A binder at this site on a MarR family transcriptional regulator had to cover a largely nonpolar helical surface while accommodating the charged side chains around its edge. All structures and binding effects described here were computed, and none was measured.

Target sequence: MSTERDGATLGHELSLWVVLYHEQLAARLHVNATEHKVLGIIARTPGTTPGRLVGETGLSNAAITKIIDRLAALGYVERARDPGDRRRFTLTATAAHRRVVGEAMAPMTAGMAEVVQGLDESELAAVGRWLTGTVAVMREAALALAEENRSGDPKGTA

Starting sequence of the 93-residue minibinder: SDDEEVEEEPLSFFEDFQENVEKLQKYLDKLEKAIKDGDDRKIKIQIKLIVFTVTMLLINFPDALEDKDFRDALERFKELFEMYKKKKEAENN

Here is the predicted structure of the unmutated complex.
């Protein structure tokens, strides 16, 4: 006898575990959710600036400064003078941060590699189609919500 | 028979987001060539590498889709996949 799990249940479980994984990674780094998000942006975009972080996160300049100071004190972020504008500094994630993330990622990398290796050609094709389609839908939905929030008129308020 | 060793890159993932996006672009270049050459084995290899890399980027970088190069890579993958599907349908007729 087999038990069939529907796609909505599985999609919810995947999303839940991705969130929980990042909560545990943040805890391992001794940062809160907001600091984890900022640190992730810095790691993704080496050489970014506090101004870009303000724009990407919507946090105040003061909040970003405090977060950067905390991440630097923890040893996860370095500042360097911006070669293009000496009144600014650029930000990079450190080797200490990369080591913690790399150690956490290693079992997941191996596990996900096994999942992918087990798929045949038609299964890989279906997963690829699903990934690109789902990502496009979610991106469009997120952008639409962001636009509504900026306009101050989410729906039916007039 | 020709038993040349199939080129196979290991499934690896870097901590550096940009490095993974650059790898993803190289996989897409190889996928495009494999589709044009009709090399089904290389097509499967590249799709596997792409699916793995995209999945790991999405899981490990929750804001990955804010990166234009990553978004462009995903769109390119979708386009190449449609091209491959059409070519396979034509071969079955």
């Amino acid at each position: 006898m087999s038990t069939e799990r529907d796609g909505a249940t599985l999609g919810h479980e995947l999303s839940l575990w991705v969130v929980l994984y990042h909560e545990q990674l943040a805890a391992r780094l001794h940062v809160n959710a907001t600091e984890h998000k900022v640190l992730g942006i810095i790691a993704r975009t080496p050489g970014t600036t506090p101004g870009r972080l303000v724009g990407e996160t919507g946090l105040s300049n003061a909040a970003i400064t405090k977060i950067i100071d905390r991440l630097a004190a923890l040893g996860y972020v370095e500042r360097a003078r911006d070669p293009g504008d000496r009144r600014r500094f650029t930000l990079t994630a450190t080797a200490a941060h990369r080591r913690v993330v790399g150690e956490a990622m290693a079992p997941m990398t191996a596990g996900m590699a096994e999942v992918v290796q087990g798929l045949d050609e038609s299964e890989l094709a279906a997963v690829g189609r699903w990934l690109t389609g789902t990502v496009a839908v979610m991106r469009e939905a997120a952008l639409a919500l962001a636009e509504e929030n900026r306009s101050g008129d989410p729906k039916g308020t007039a | 028979s020709d038993d040349e060793e199939v080129e196979e890159e290991p499934l690896s993932f870097f901590e550096d987001f940009q490095e993974n996006v650059e790898k993803l672009q190289k996989y897409l270049d190889k996928l495009e060539k494999a589709i044009k050459d009709g090399d089904d084995r290389k097509i499967k290899i590249q799709i596997k590498l792409i699916v793995f890399t995209v999945t790991m980027l999405l899981i490990n970088f929750p804001d990955a889709l804010e990166d234009k190069d990553f978004r462009d890579a995903l769109e390119r993958f979708k386009e190449l996949f449609e091209m491959y599907k059409k070519k396979k349908e034509a071969e079955n007729n």

Each mutant was made from, and compared with, the best design so far, termed the parent sequence. The first change, F61L, replaced a binder loop phenylalanine that only grazed target Arg44. Predicted affinity diminished sharply. Leu61 made no lasting target contact, and binder Lys48, Ile59 and Pro62 lost contacts with target Gln117, Met108 and His22, respectively. The aromatic ring may therefore have supported the binder's shape at the interface.

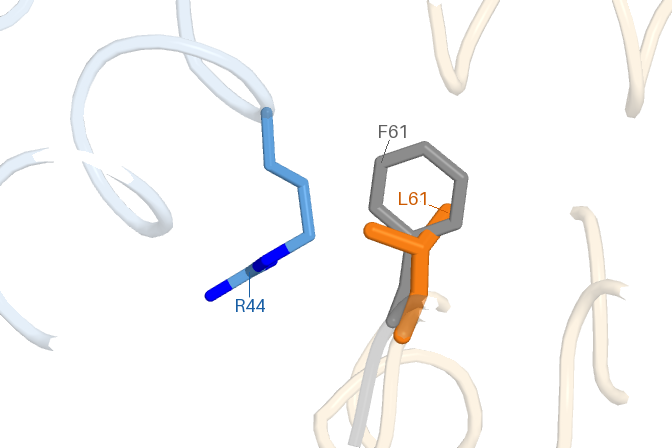
F61L beside target Arg44, with the old side chain in gray, the new one in orange and the target in blue. Each close-up shows one of several predicted models, with close polar atoms joined by dashes; the text follows the consensus of the predictions, so the two can differ.

D63Y replaced a loop aspartate that formed a salt bridge with target Arg44. Relative to the parent sequence, the mutant was modelled as a poorer binder. Tyr63 lay against target Lys37 and hydrogen-bonded to it, which apparently did not repay the loss of the charge pair.

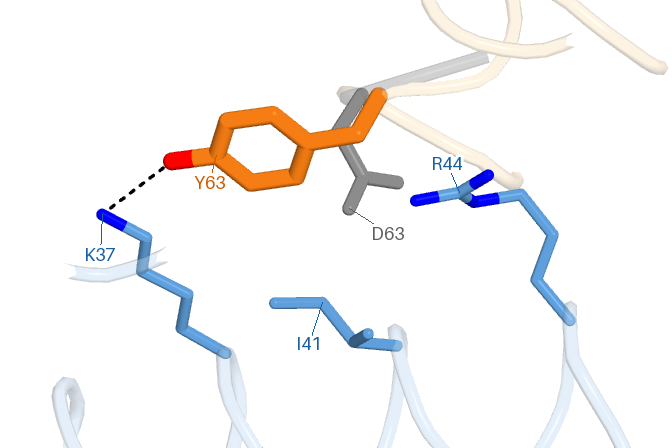
D63Y with target Lys37, Ile41 and Arg44.

K85Q, in binder helix 4, removed a positive charge near target Arg129. Binding was expected to hold at about the same level. Gln85 hydrogen-bonded to Arg129, and binder Lys44 gained a salt bridge with target Glu121, but competition from water may have limited the value of these polar contacts. The change was not kept.

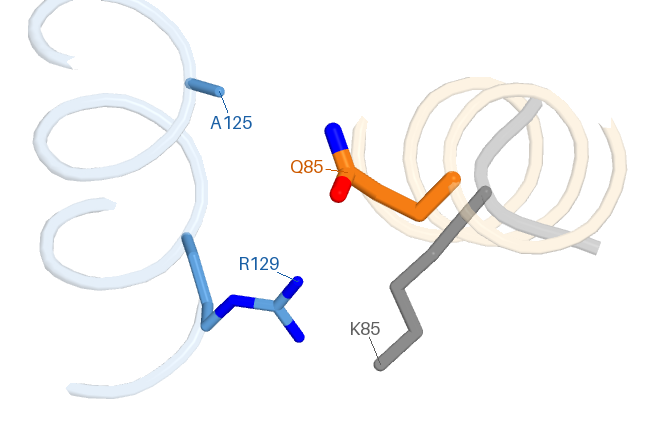
K85Q with target Ala125 and Arg129.

I59K altered a helix 3 residue that rested on target Val18 and Met108 and hydrogen-bonded through its backbone to target His22. In silico, affinity declined steeply. The binder could no longer be placed reliably, probably because a charged amine was costly to bury among nonpolar side chains.

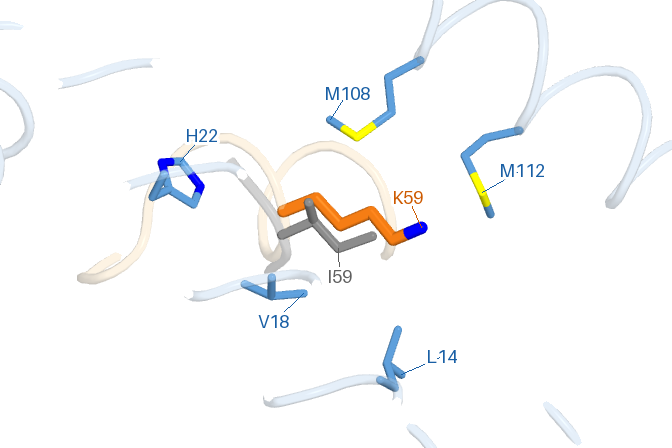
I59K with target Leu14, Val18, His22, Met108 and Met112.

E15D shortened a loop side chain that lay against target Gly102 and Met105. The mutant was predicted to track the parent sequence closely. Asp15 only brushed target Arg98, and binder Leu74 lost contact with target Val135. The glutamate's packing thus seemed to contribute little, and the parent sequence was retained.

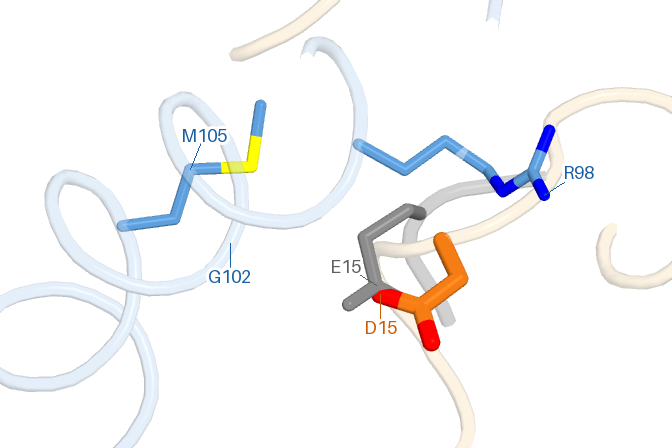
E15D with target Arg98, Gly102 and Met105.

K44H, F52L and F77Y were introduced together. In binder helix 3, Lys44 had skimmed target Leu119, Glu121 and Leu124, and Phe52 had covered target Met112, Ala113 and Val116; in helix 4, Phe77 had met target Gly128 and Thr132. With these changes in place, computed binding fell sharply. No dependable complex emerged. Poorer fit at either aromatic position was plausible, but no single change could be blamed.

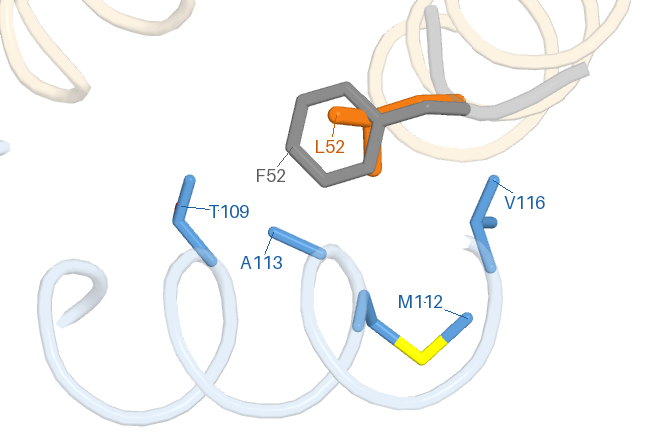
F52L with target Thr109, Met112, Ala113 and Val116.

F52S alone replaced the ring that covered target Met112, Ala113 and Val116. Predicted affinity was greatly diminished, and the binding geometry became uncertain. A small, polar serine presumably left this hydrophobic patch unfilled.

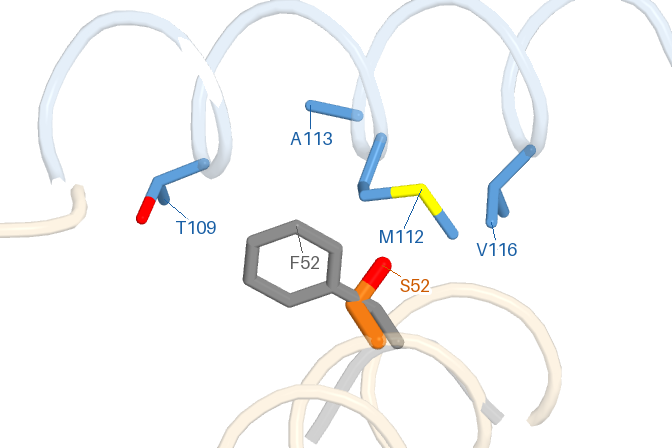
F52S with target Thr109, Met112, Ala113 and Val116.

F14T exchanged a loop phenylalanine in marginal contact with target Met105. The model rated the mutant a better binder, and it became the parent sequence. Thr14 was equally peripheral, but binder Lys44 gained packing against target Glu121, as did binder Phe81 against target Gly128. The benefit may have been indirect, since the local contacts did not explain it.

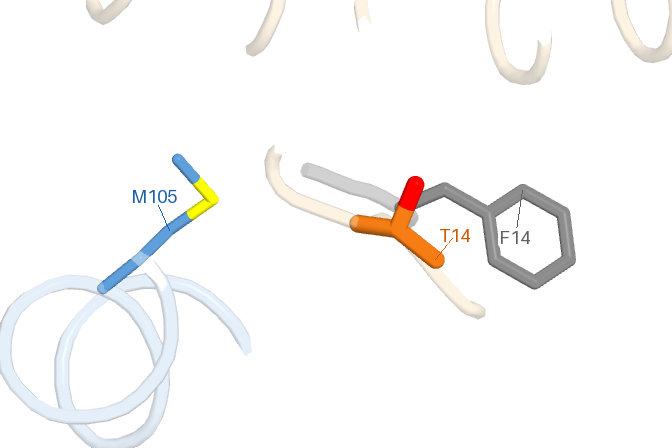
F14T with target Met105.

F52L, N60F and D63W were combined next. Binder Phe52 had covered the patch around target Ala113, Asn60 in helix 3 had touched target Met105, and Asp63 had paired with target Arg44. Binding was expected to fall substantially. Leu52 kept the same partners, Phe60 reached target Tyr21, His22, Met105 and Met108, and Trp63 lay against target Gly40 and Arg44. However, the salt bridge disappeared, along with the contact between binder Leu11 and target Val116. The added aromatic surface apparently could not offset these losses or the smaller side chain at position 52.

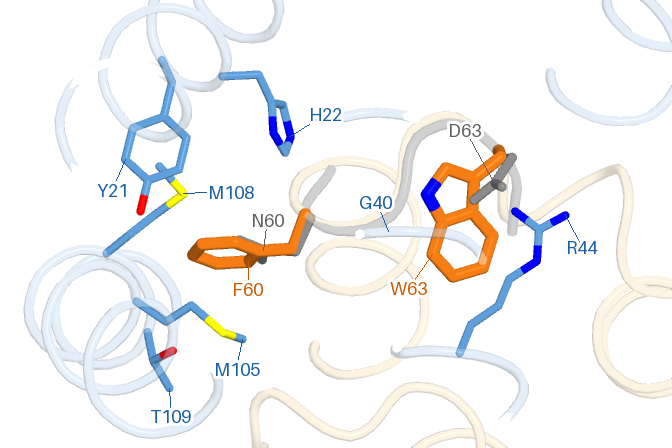
N60F and D63W with target residues including Tyr21, His22, Gly40, Arg44, Met105 and Met108.

P10M replaced a helix 1 proline that had no persistent target contact. In silico, affinity improved, and the change was carried forward. Met10 took over target Ala113 and Val116 from binder Leu11, which shifted to target Thr109 and Ala110, while the backbone of binder Asp3 hydrogen-bonded to target Gln117. The flexible, nonpolar methionine probably let helix 1 cover more of the target helix.

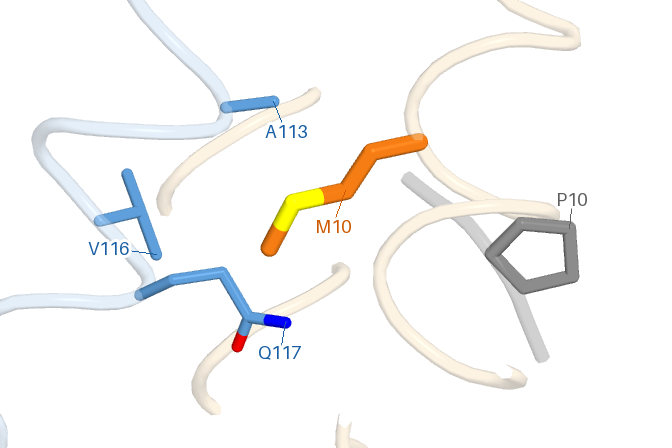
P10M with target Ala113, Val116 and Gln117, the old binder superimposed on the new pose.

E15N, F17I and F52E altered binder residues that then contacted target Arg98 and Val101 (Glu15), Arg44 (Phe17, in helix 2), and Met112, Ala113 and Val116 (Phe52). The mutant was predicted to underperform the parent sequence by a wide margin. It had no well-defined placement. A carboxylate on the hydrophobic patch was a likely cause, in line with F52S, although the other changes may have contributed.

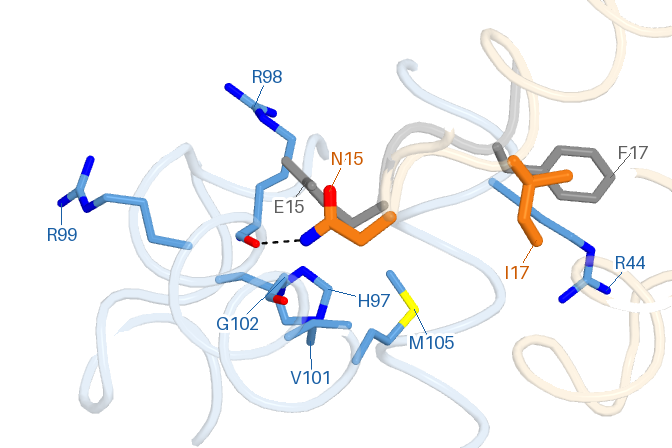
E15N and F17I with target residues including Arg44, Arg98, Val101 and Met105.

M10I, I59V and E66W replaced the methionine on target Ala113 and Val116, the isoleucine on target Val18 and Met108, and a loop glutamate that paired with target Arg44 near target Glu56. With all three in place, modelled binding fell steeply. Ile10 kept only Ala113, Val59 retained its partners, and Trp66 merely grazed Arg44. Binder Leu11 and Phe52 also lost packing. Shorter nonpolar side chains and the missing salt bridge could each have played a part.

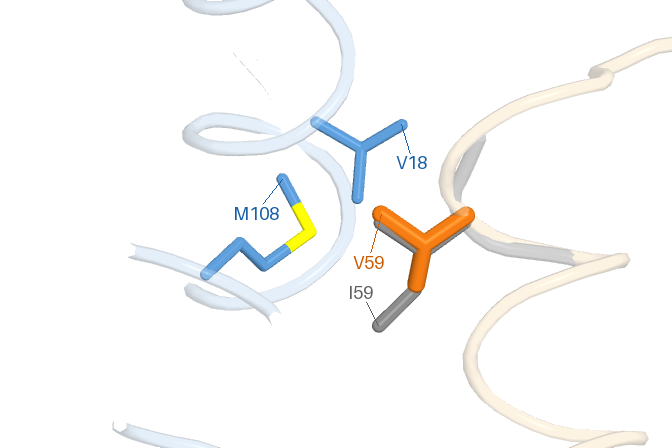
I59V with target Val18 and Met108.

F13P, T14V and K44R came together. Binder Phe13 had rested on target Met105, which Thr14 only brushed, and Lys44 had lightly touched target Leu124. Predicted affinity diminished greatly. Neither Pro13 nor Val14 held a target contact, Arg44 of the binder stayed marginal, and binder Leu11 and Glu15 lost target Thr109 and Val101, respectively. Removing the ring or restricting the backbone with proline may have displaced the loop.

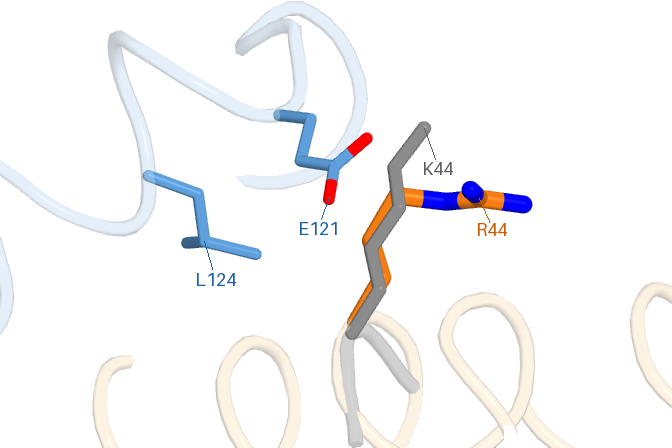
K44R with target Glu121 and Leu124.

V6N, V51L and F61V affected a helix 1 valine that skimmed target Gln117, a helix 3 valine seated on target Leu124, Val127 and Leu131, and the loop phenylalanine, by then against target Met105. The mutant was modelled as a much poorer binder. Asn6 had no stable partner, Leu51 kept only Val127, Val61 just reached target Arg44, and helix 1 contacts rearranged. The result was consistent with F61L, though leucine may also have fitted poorly at position 51.

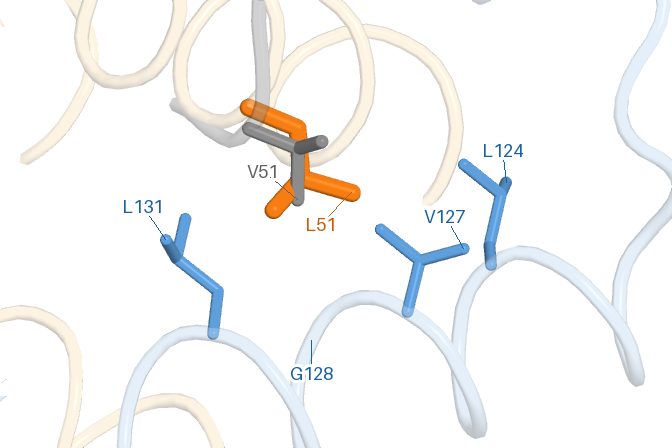
V51L with target Leu124, Val127, Gly128 and Leu131.

E15P, K44L and F81L replaced the glutamate on target Arg98 and Val101, the lysine near target Leu124, and a helix 4 phenylalanine on target Ala125, Gly128 and Arg129. Binding was expected to rise, and all three changes were kept. Pro15 added target Met105, Leu44 settled against target Glu121, and Leu81 retained Gly128 and Arg129. Binder Leu58 and Tyr84 gained packing, although binder Val54 lost target Leu131 and binder Asp40 approached the like-charged Glu121. A stiffer loop and better nonpolar fit were plausible reasons, but the individual effects were not separated.

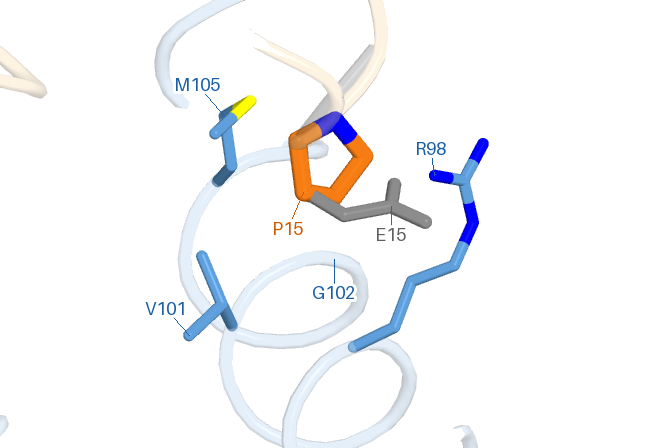
E15P with target Arg98, Val101, Gly102 and Met105.

The best design overall carried P10M, F14T, E15P, K44L and F81L, and was predicted to bind far better than the start, with a confidently modelled interface.

Final sequence: SDDEEVEEEMLSFTPDFQENVEKLQKYLDKLEKAIKDGDDRKILIQIKLIVFTVTMLLINFPDALEDKDFRDALERFKELLEMYKKKKEAENN

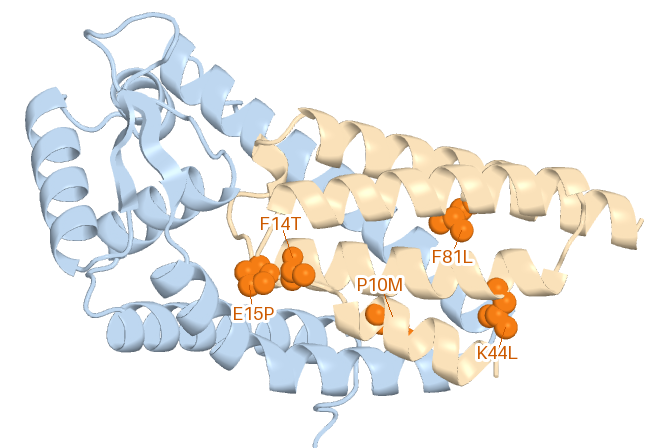
The final complex, with the target in pale blue, the binder in pale orange and side chains that differ from the start as orange spheres.

Taken together, the predictions favored a well-fitted nonpolar face. At its centre were binder Phe52, over target Met112, Ala113 and Val116, and binder Ile59, against target Val18 and Met108. Binder Met10 extended that face, alongside Leu11, Phe13, Val51, Met56 and Phe77. In the binder's loops, the predictions favored phenylalanine at 61 and threonine at 14, while Pro15, Leu44 and Leu81 were supported only as a set. Aspartate was preferred at binder position 63, beside target Arg44, although their salt bridge was absent from the final model. The predictions argued against polar or charged residues at 52 and 59, smaller aliphatic residues at 61, and bulky aromatics in place of the acidic loop residues.